User: What surface of the HopJ type III effector protein does this nanobody cover?

Target: MSFTSLDDLKRALEQDPGHIDFADVIALVDAQFSFTATAFANGELQNAAGQNNGSCKLLALGQYLALDKDQTLALFGHYYRDEVLGNPDGSDHGNIRNFMRTGHAGVAFAQFPLLAKA

Starting nanobody: QVQLQESGGGLVQPGGSLRLSCAASGYTSSNYQMNWVRQAPGEGREWVSGIVVRDGEIYYADSVKGRFTIARDNVKNTLYLLMDSLKSDDTAVYYCAREDEYAIDMSDIDYWGQGTQVTVSS

Backbone model:
């Protein structure tokens, strides 16, 4: 499902969160924001600036849009829906799994990585 | 299919320098990040440095900033890591790794080399 605006994404999160594609969310972020890679904490997981840029973008988007924990997880698409939920005892996708545990309270950016374009 | 081959590892004294190379072949996409990742004995893997191929943006782990330099030769499709001021805790196997531009976690890196050993010892 592709998005032309942040409002399109918000509607999809309300109406059909199970069909959001990760690549389409990333494309929306890149279209709507300037991204500056930054270090960020996610629970006990530490991410260096330039490491795990997909998680950096989507966790920041969740904060920017004031999404709740489940809405933010839905942004990760099949990585969350299929790979994490389908393997709940796994150790892959550490940023998704840590966010499931600590939510937004566990996420801290050294500086906020998204700046809205004019 | 992407194939990655590291070279240039070896034994070096503290304070010394070493240059690692990673030859890449079988490339099919222009939107990816090349990385150096290291693993010391008995440790987990540690991300060291990355370069975004499309725009040339470069990133370093805090532990190596000011001492290591990442570079890429676009013509030869070769990634380099110049390591200066080496310390004993830089001893590790160094891997060249490719990820889609927007990886979520190191478990999402889709291509790894075989690794090259760097040993910093007096």
């Amino acid at each position: 499902m592709s998005f032309t605006s942040l409002d399109d994404l918000k509607r999809a999160l309300e109406q059909d969160p199970g069909h959001i594609d990760f690549a389409d969310v990333i494309a929306l972020v890149d279209a709507q924001f300037s991204f500056t890679a930054t270090a960020f904490a996610n629970g006990e997981l530490q991410n260096a600036a330039g490491q795990n840029n997909g998680s950096c973008k989507l966790l920041a988007l969740g904060q920017y849009l004031a999404l709740d924990k489940d809405q933010t997880l839905a942004l990760f698409g099949h990585y969350y829906r299929d790979e994490v939920l389908g393997n709940p005892d796994g150790s892959d996708h550490g940023n998704i799994r840590n966010f499931m545990r600590t939510g937004h309270a566990g996420v801290a950016f050294a500086q906020f990585p998204l700046l809205a374009k004019a | 299919q992407v194939q990655l081959q590291e070279s240039g590892g070896g034994l070096v004294q503290p304070g010394g320098s070493l240059r690692l190379s990673c030859a890449a072949s079988g490339y099919t996409s222009s939107n990816y990040q090349m990385n150096w990742v290291r693993q010391a004995p008995g440790e987990g893997r540690e991300w060291v440095s990355g370069i975004v191929v499309r725009d040339g943006e470069i990133y370093y782990a805090d532990s190596v900033k000011g001492r290591f330099t990442i570079a890429r030769d676009n013509v030869k499709n070769t990634l380099y890591l110049l390591m200066d001021s080496l310390k004993s805790d830089d001893t590790a196997v160094y891997y060249c790794a490719r990820e889609d531009e927007y990886a979520i976690d190191m478990s999402d890196i889709d291509y790894w080399g075989q690794g090259t050993q760097v040993t910093v010892s007096s």

Model: It covers a patch of helices and adjoining loops on this bacterial protein. With each chain numbered sequentially, the binder's CDR3 loop meets the target's hydrophobic Phe22, Ile26, Phe76, Tyr79 and Ile96, and hydrogen-bonds along Asn52 to Ser55 and His93 to Asn95. Binder Gln33, Trp47 and Tyr59 cover the target loop around Gly50. All structures and binding outcomes here are computed predictions, not measurements.

User: Binder Ile58 in CDR2 has no stable contact, while Tyr102 in CDR3 lies against target Phe22, Ile26 and Lys57. Would I58T with Y102Q improve the starting design?

Model: Yes, a predicted improvement, making this the best design so far. Gln102 still touches target Phe22 and Ile26 and now hydrogen-bonds to Lys57. Binder Asp105 gains a bond to target Asn95, while Gln33 loses one to target Asn53. A polar partner may suit the lysine, but neither change can be credited alone.

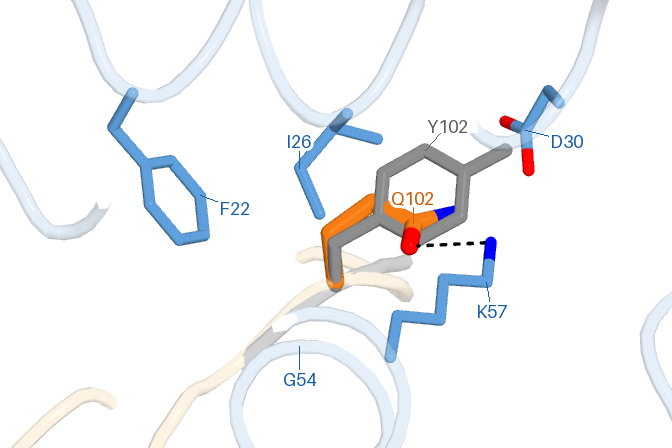
Y102Q near target Phe22, Ile26 and Lys57, with the old side chain gray, the new one orange and target residues blue. Throughout, dashed lines are the polar contacts of just the one model drawn; the text goes by what most predictions agree on, which may be fewer bonds.

User: Binder Tyr59 rests on target Ala37, Ala49 and Gly50; Ser107 touches target Asp92 and bonds to the His93 backbone. Good or bad for binding: Y59S with S107E?

Model: Very bad, by prediction. No reliable bound arrangement emerges, so there are no contacts to read. Losing the ring and bringing an acid near target Asp92 could each contribute.

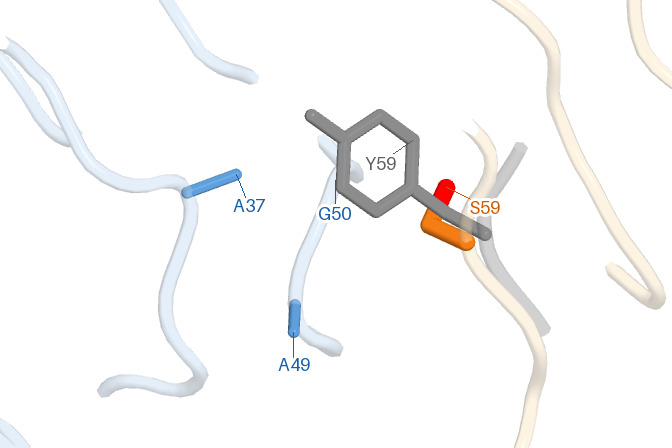
Y59S with target Ala37, Ala49 and Gly50.

User: Binder Ile104 sits among target Phe22, Phe76, Tyr79 and Ile96, its backbone bonded to Ser55 and Asn95. Does I104V push affinity up or down?

Model: Down, as modelled. Valine keeps those hydrophobic neighbours but loses contact with target Gly54 and His93, along with the Asn95 bond. One carbon smaller, it probably underfills the pocket.

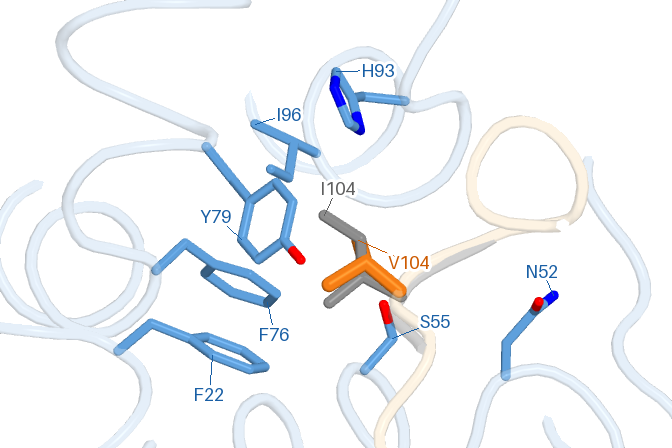
I104V among target Phe22, Phe76, Tyr79 and Ile96.

User: What happens to affinity when S107R replaces the binder serine that touches target Asp92 and bonds to His93?

Model: Predicted affinity falls sharply. Arginine touches target Asp92 and bonds to Ser91, but the His93 backbone bond disappears. Binder Asp105 also loses its bond to target Asn95, although Gln33 regains target Asn53. A small side chain seems to let CDR3 sit more snugly against this loop.

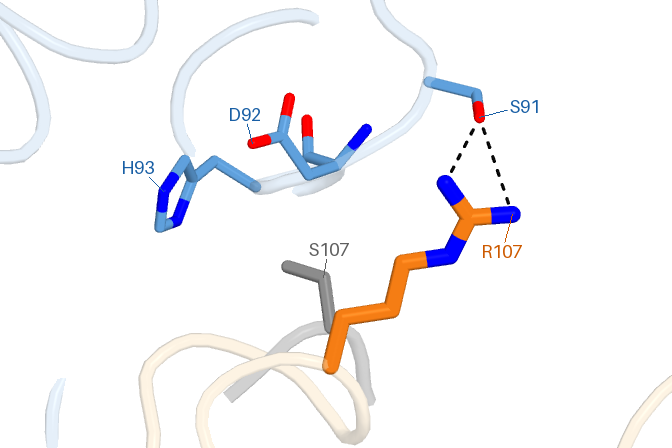
S107R beside target Ser91, Asp92 and His93.

User: Does binding survive I104F intact, with a ring replacing the isoleucine in the target's hydrophobic pocket?

Model: No, it is predicted to weaken. Phenylalanine keeps the pocket contacts but loses the backbone bond to target Ser55. Binder Gln102 lets go of target Ile26 and Lys57, and Ala103 loses its bond to target Asn53. The extra bulk probably displaces the neighbouring stretch of CDR3.

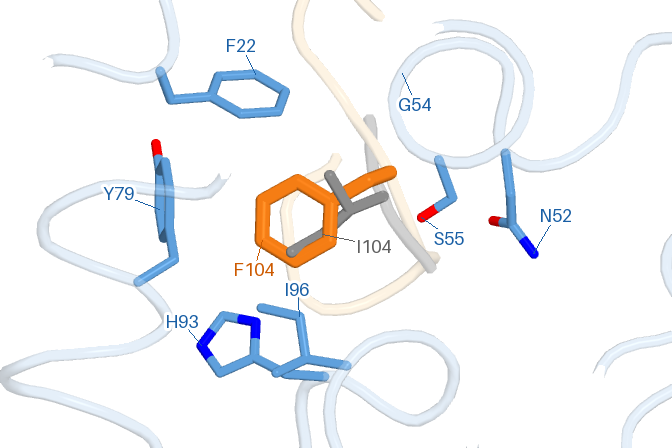
I104F among target Phe22, Ser55, Tyr79 and Ile96.

User: Binder Asp105 bonds to the backbone of target His93, Gly94 and Asn95, and through its own backbone to Asn52. Give a verdict on D105N: tighter, looser or the same?

Model: Much looser, by prediction. Asparagine keeps the bonds to target Gly94 and Asn95 but not Asn52 or His93, and binder Ser107 loses its contacts. A carboxylate is a strong partner for backbone NH groups, which may explain why a neutral side chain of similar shape falls short.

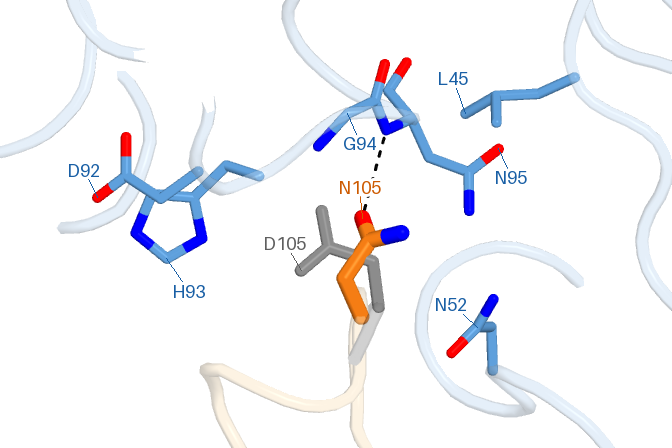
D105N with target Asn52, His93, Gly94 and Asn95.

User: Binder Tyr59 covers target Ala37, Ala49 and Gly50, and Ile104 fills the pocket. Would a variant with Y59H and I104Y improve on the best design so far?

Model: No, a large predicted setback, with no dependable placement on the target. Tyrosine may be too large and polar for the pocket, though the histidine could also be responsible.

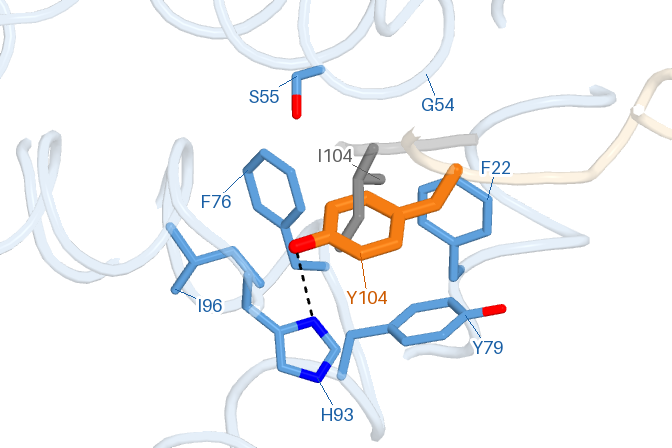
I104Y with target Phe22, Phe76, Tyr79 and Ile96.

User: Binder Ser29 in CDR1 makes no lasting contact with the target. Is S29D good or bad for binding?

Model: Good, in the prediction, and it joins I58T and Y102Q in the best design so far. Asp29 makes no lasting contact either, so the contacts do not explain the gain.

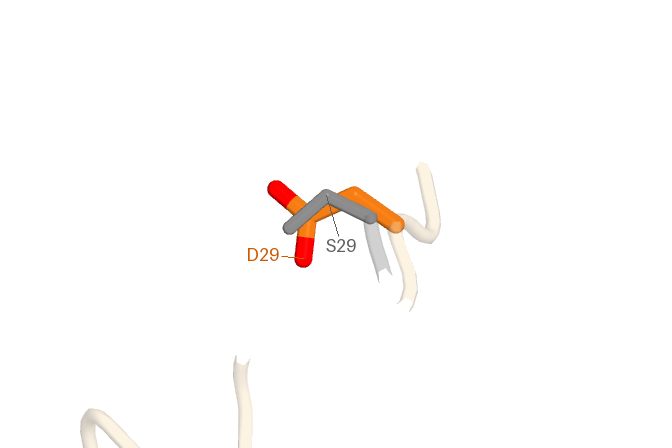
S29D, with no target residue close enough to draw.

User: Binder Gln33 hydrogen-bonds to the backbone of target Gly50. Does Q33R move affinity up or down?

Model: Far down, as computed. The variant has no trustworthy bound position. Arginine's length and charge may fit poorly against this loop, but there are no contacts to confirm that.

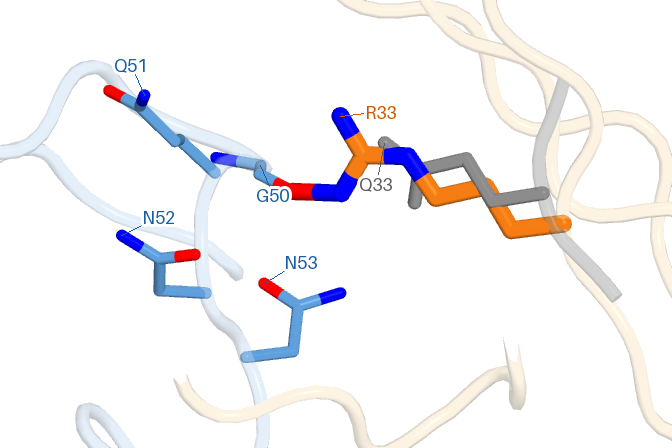
Q33R beside target Gly50, Gln51, Asn52 and Asn53.

User: Binder Gln102 touches target Phe22 and Ile26 and bonds to Lys57. What happens to affinity with Q102N?

Model: Predicted affinity rises greatly, and the change is carried forward. Asn102 keeps target Ile26 and the Lys57 bond while giving up Phe22. The shorter amide may hold that bond with less flexibility to lose, though the contacts alone do not explain so large a gain.

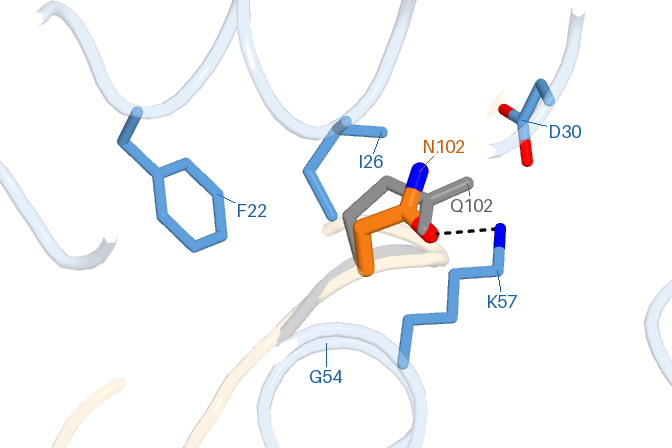
Q102N near target Phe22, Ile26 and Lys57.

User: Binder Tyr59 touches target Ala37, Ala49 and Gly50, and Ala103 pairs backbone to backbone with target Asn53 and Gly54. Does binding survive Y59T with A103S intact?

Model: No, modelled binding weakens greatly. Ser103 keeps both backbone bonds, while Thr59 no longer reaches target Ala37. That suggests the missing ring matters, but a cost from the serine cannot be excluded.

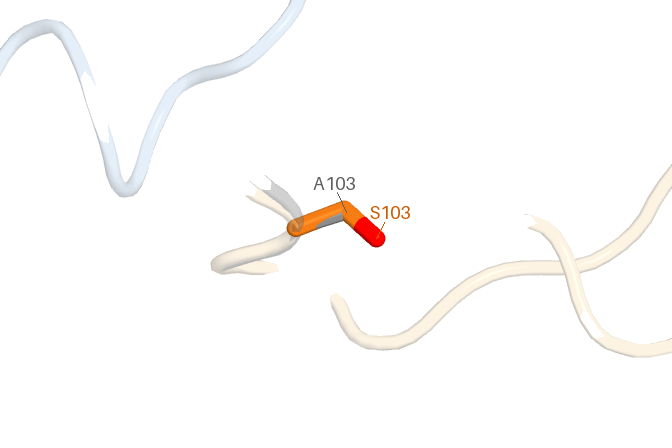
A103S, shown without target residues.

User: Binder Asp105 bonds to the backbone of target Gly94 and Asn95. Is binding tighter, looser or the same with D105Y?

Model: Predicted binding is far looser. Tyrosine lies against target Leu45, His93 and Gly94 and keeps the backbone bond to Asn52, but the Gly94 and Asn95 bonds vanish. Added surface apparently cannot replace them.

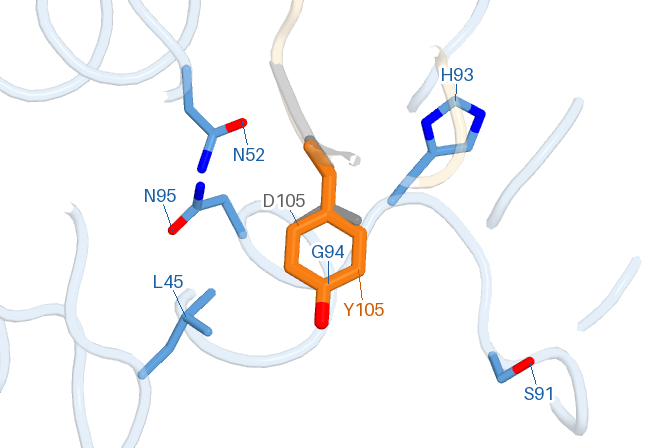
D105Y with target Leu45, His93, Gly94 and Asn95.

User: Binder Glu57 has no stable contact, while Asn102 touches target Ile26 and bonds to Lys57. Would adopting E57S with N102Y improve the best design so far?

Model: No, a major setback in the prediction. Ser57 makes no stable contact, and Tyr102 touches target Phe22 and Ile26 without bonding to Lys57. That lost bond is a plausible cause, although this pair does not isolate it.

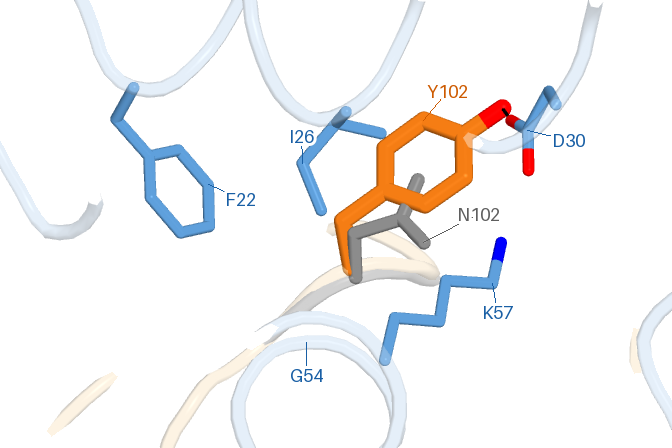
N102Y near target Phe22, Ile26 and Lys57.

User: Binder Tyr59 rests on the target's Gly50 loop, and Asp105 bonds to target Gly94 and Asn95. Good or bad: Y59R with D105R?

Model: Very bad, as modelled, and no convincing complex forms. Long, positive side chains probably suit neither site, but their separate effects are unknown.

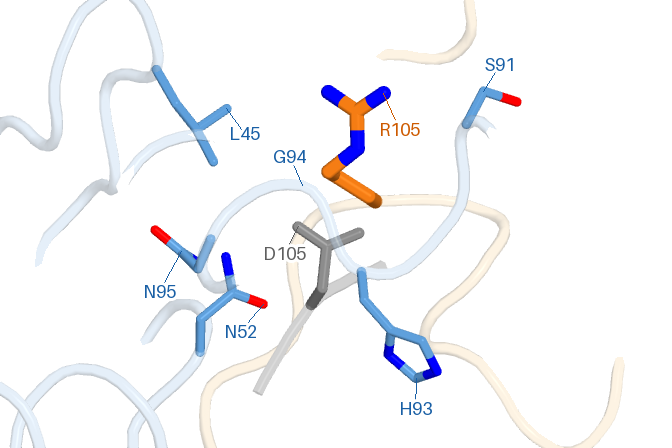
D105R, laid onto the earlier design's pose, with target His93, Gly94 and Asn95.

User: Binder Asn102 bonds to target Lys57, and Asp108 only grazes target Tyr79 and His93. Does N102D with D108E push affinity up or down?

Model: Steeply down, by prediction. Asp102 forms a salt bridge with target Lys57 but sits close to Asp30. Glu108 bonds to target Tyr79 but approaches Glu83. Repulsion between like charges at either site may outweigh the new attractions.

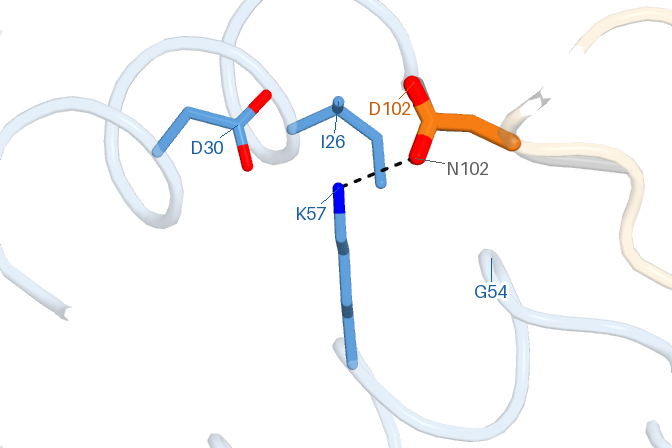
N102D with target Ile26, Asp30 and Lys57.

User: What happens to affinity when N102Y alone replaces the asparagine that touches target Ile26 and bonds to Lys57?

Model: Computed affinity falls a long way. Tyrosine touches both target residues but makes no hydrogen bond to Lys57, and binder Asp105 loses its backbone bond to target Asn52. The site seems to prefer a compact amide to a ring.

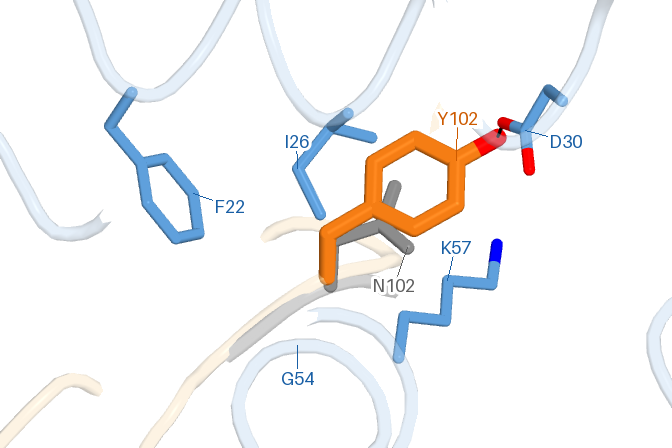
N102Y beside target Ile26, Asp30 and Lys57.

User: Binder Glu57 has no regular partner on the target. Does binding survive E57S alone intact?

Model: Yes, predicted binding is about the same, and the change is not kept. Ser57 has no partner either, which points to the tyrosine as the cause of the loss when E57S accompanies N102Y.

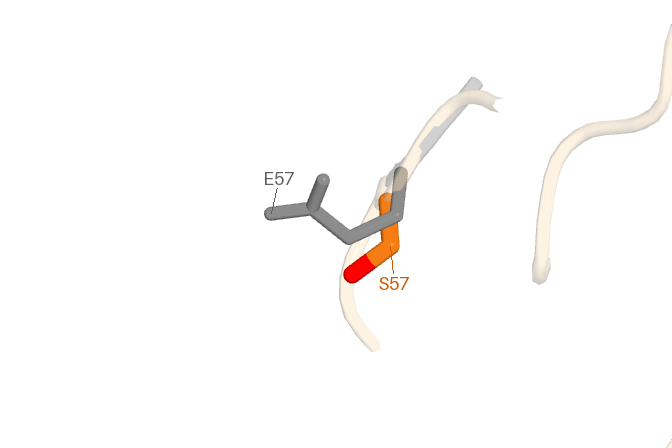
E57S, with no target residue near enough to show.

User: Which design is best overall?

Model: The one carrying S29D, I58T and Y102N relative to the start. Its predicted binding is far better, and its interface is modelled with confidence.

Its sequence: QVQLQESGGGLVQPGGSLRLSCAASGYTDSNYQMNWVRQAPGEGREWVSGIVVRDGETYYADSVKGRFTIARDNVKNTLYLLMDSLKSDDTAVYYCAREDENAIDMSDIDYWGQGTQVTVSS

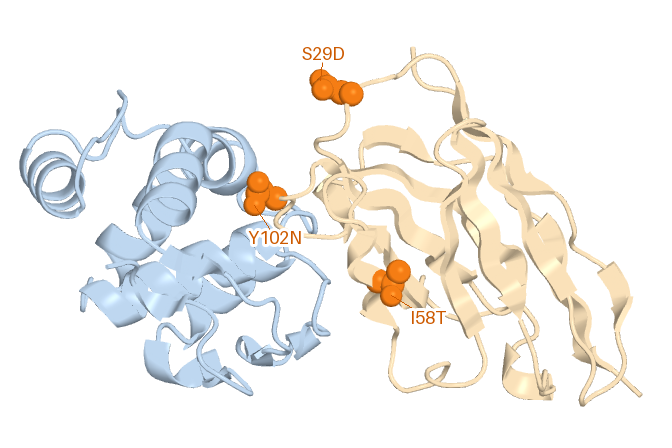
The whole final complex, with the target pale blue, the binder pale orange and the side chains changed by S29D, I58T and Y102N as orange spheres.

User: What does this target want from a binder?

Model: The predictions favor a closely fitted CDR3. Binder position 102 does best with a short, neutral amide that bonds to target Lys57 without bringing negative charge near Asp30. Ala103 supplies backbone bonds, and Ile104 suits the hydrophobic pocket better than smaller valine or larger phenylalanine. Aspartate at 105 and a small serine at 107 hold the target backbone from His93 to Asn95.

Around target Gly50, they favor keeping binder Gln33 and the aromatic Trp47 and Tyr59, although Trp47 is never varied and Tyr59 changes only in pairs. Binder Asp29 helps for no visible reason, and Thr58 is never assessed alone. The things to avoid are rings at 102, 104 and 105, arginine at 33 or 107, loss of the charge at 105, and probably new acids beside the target's own.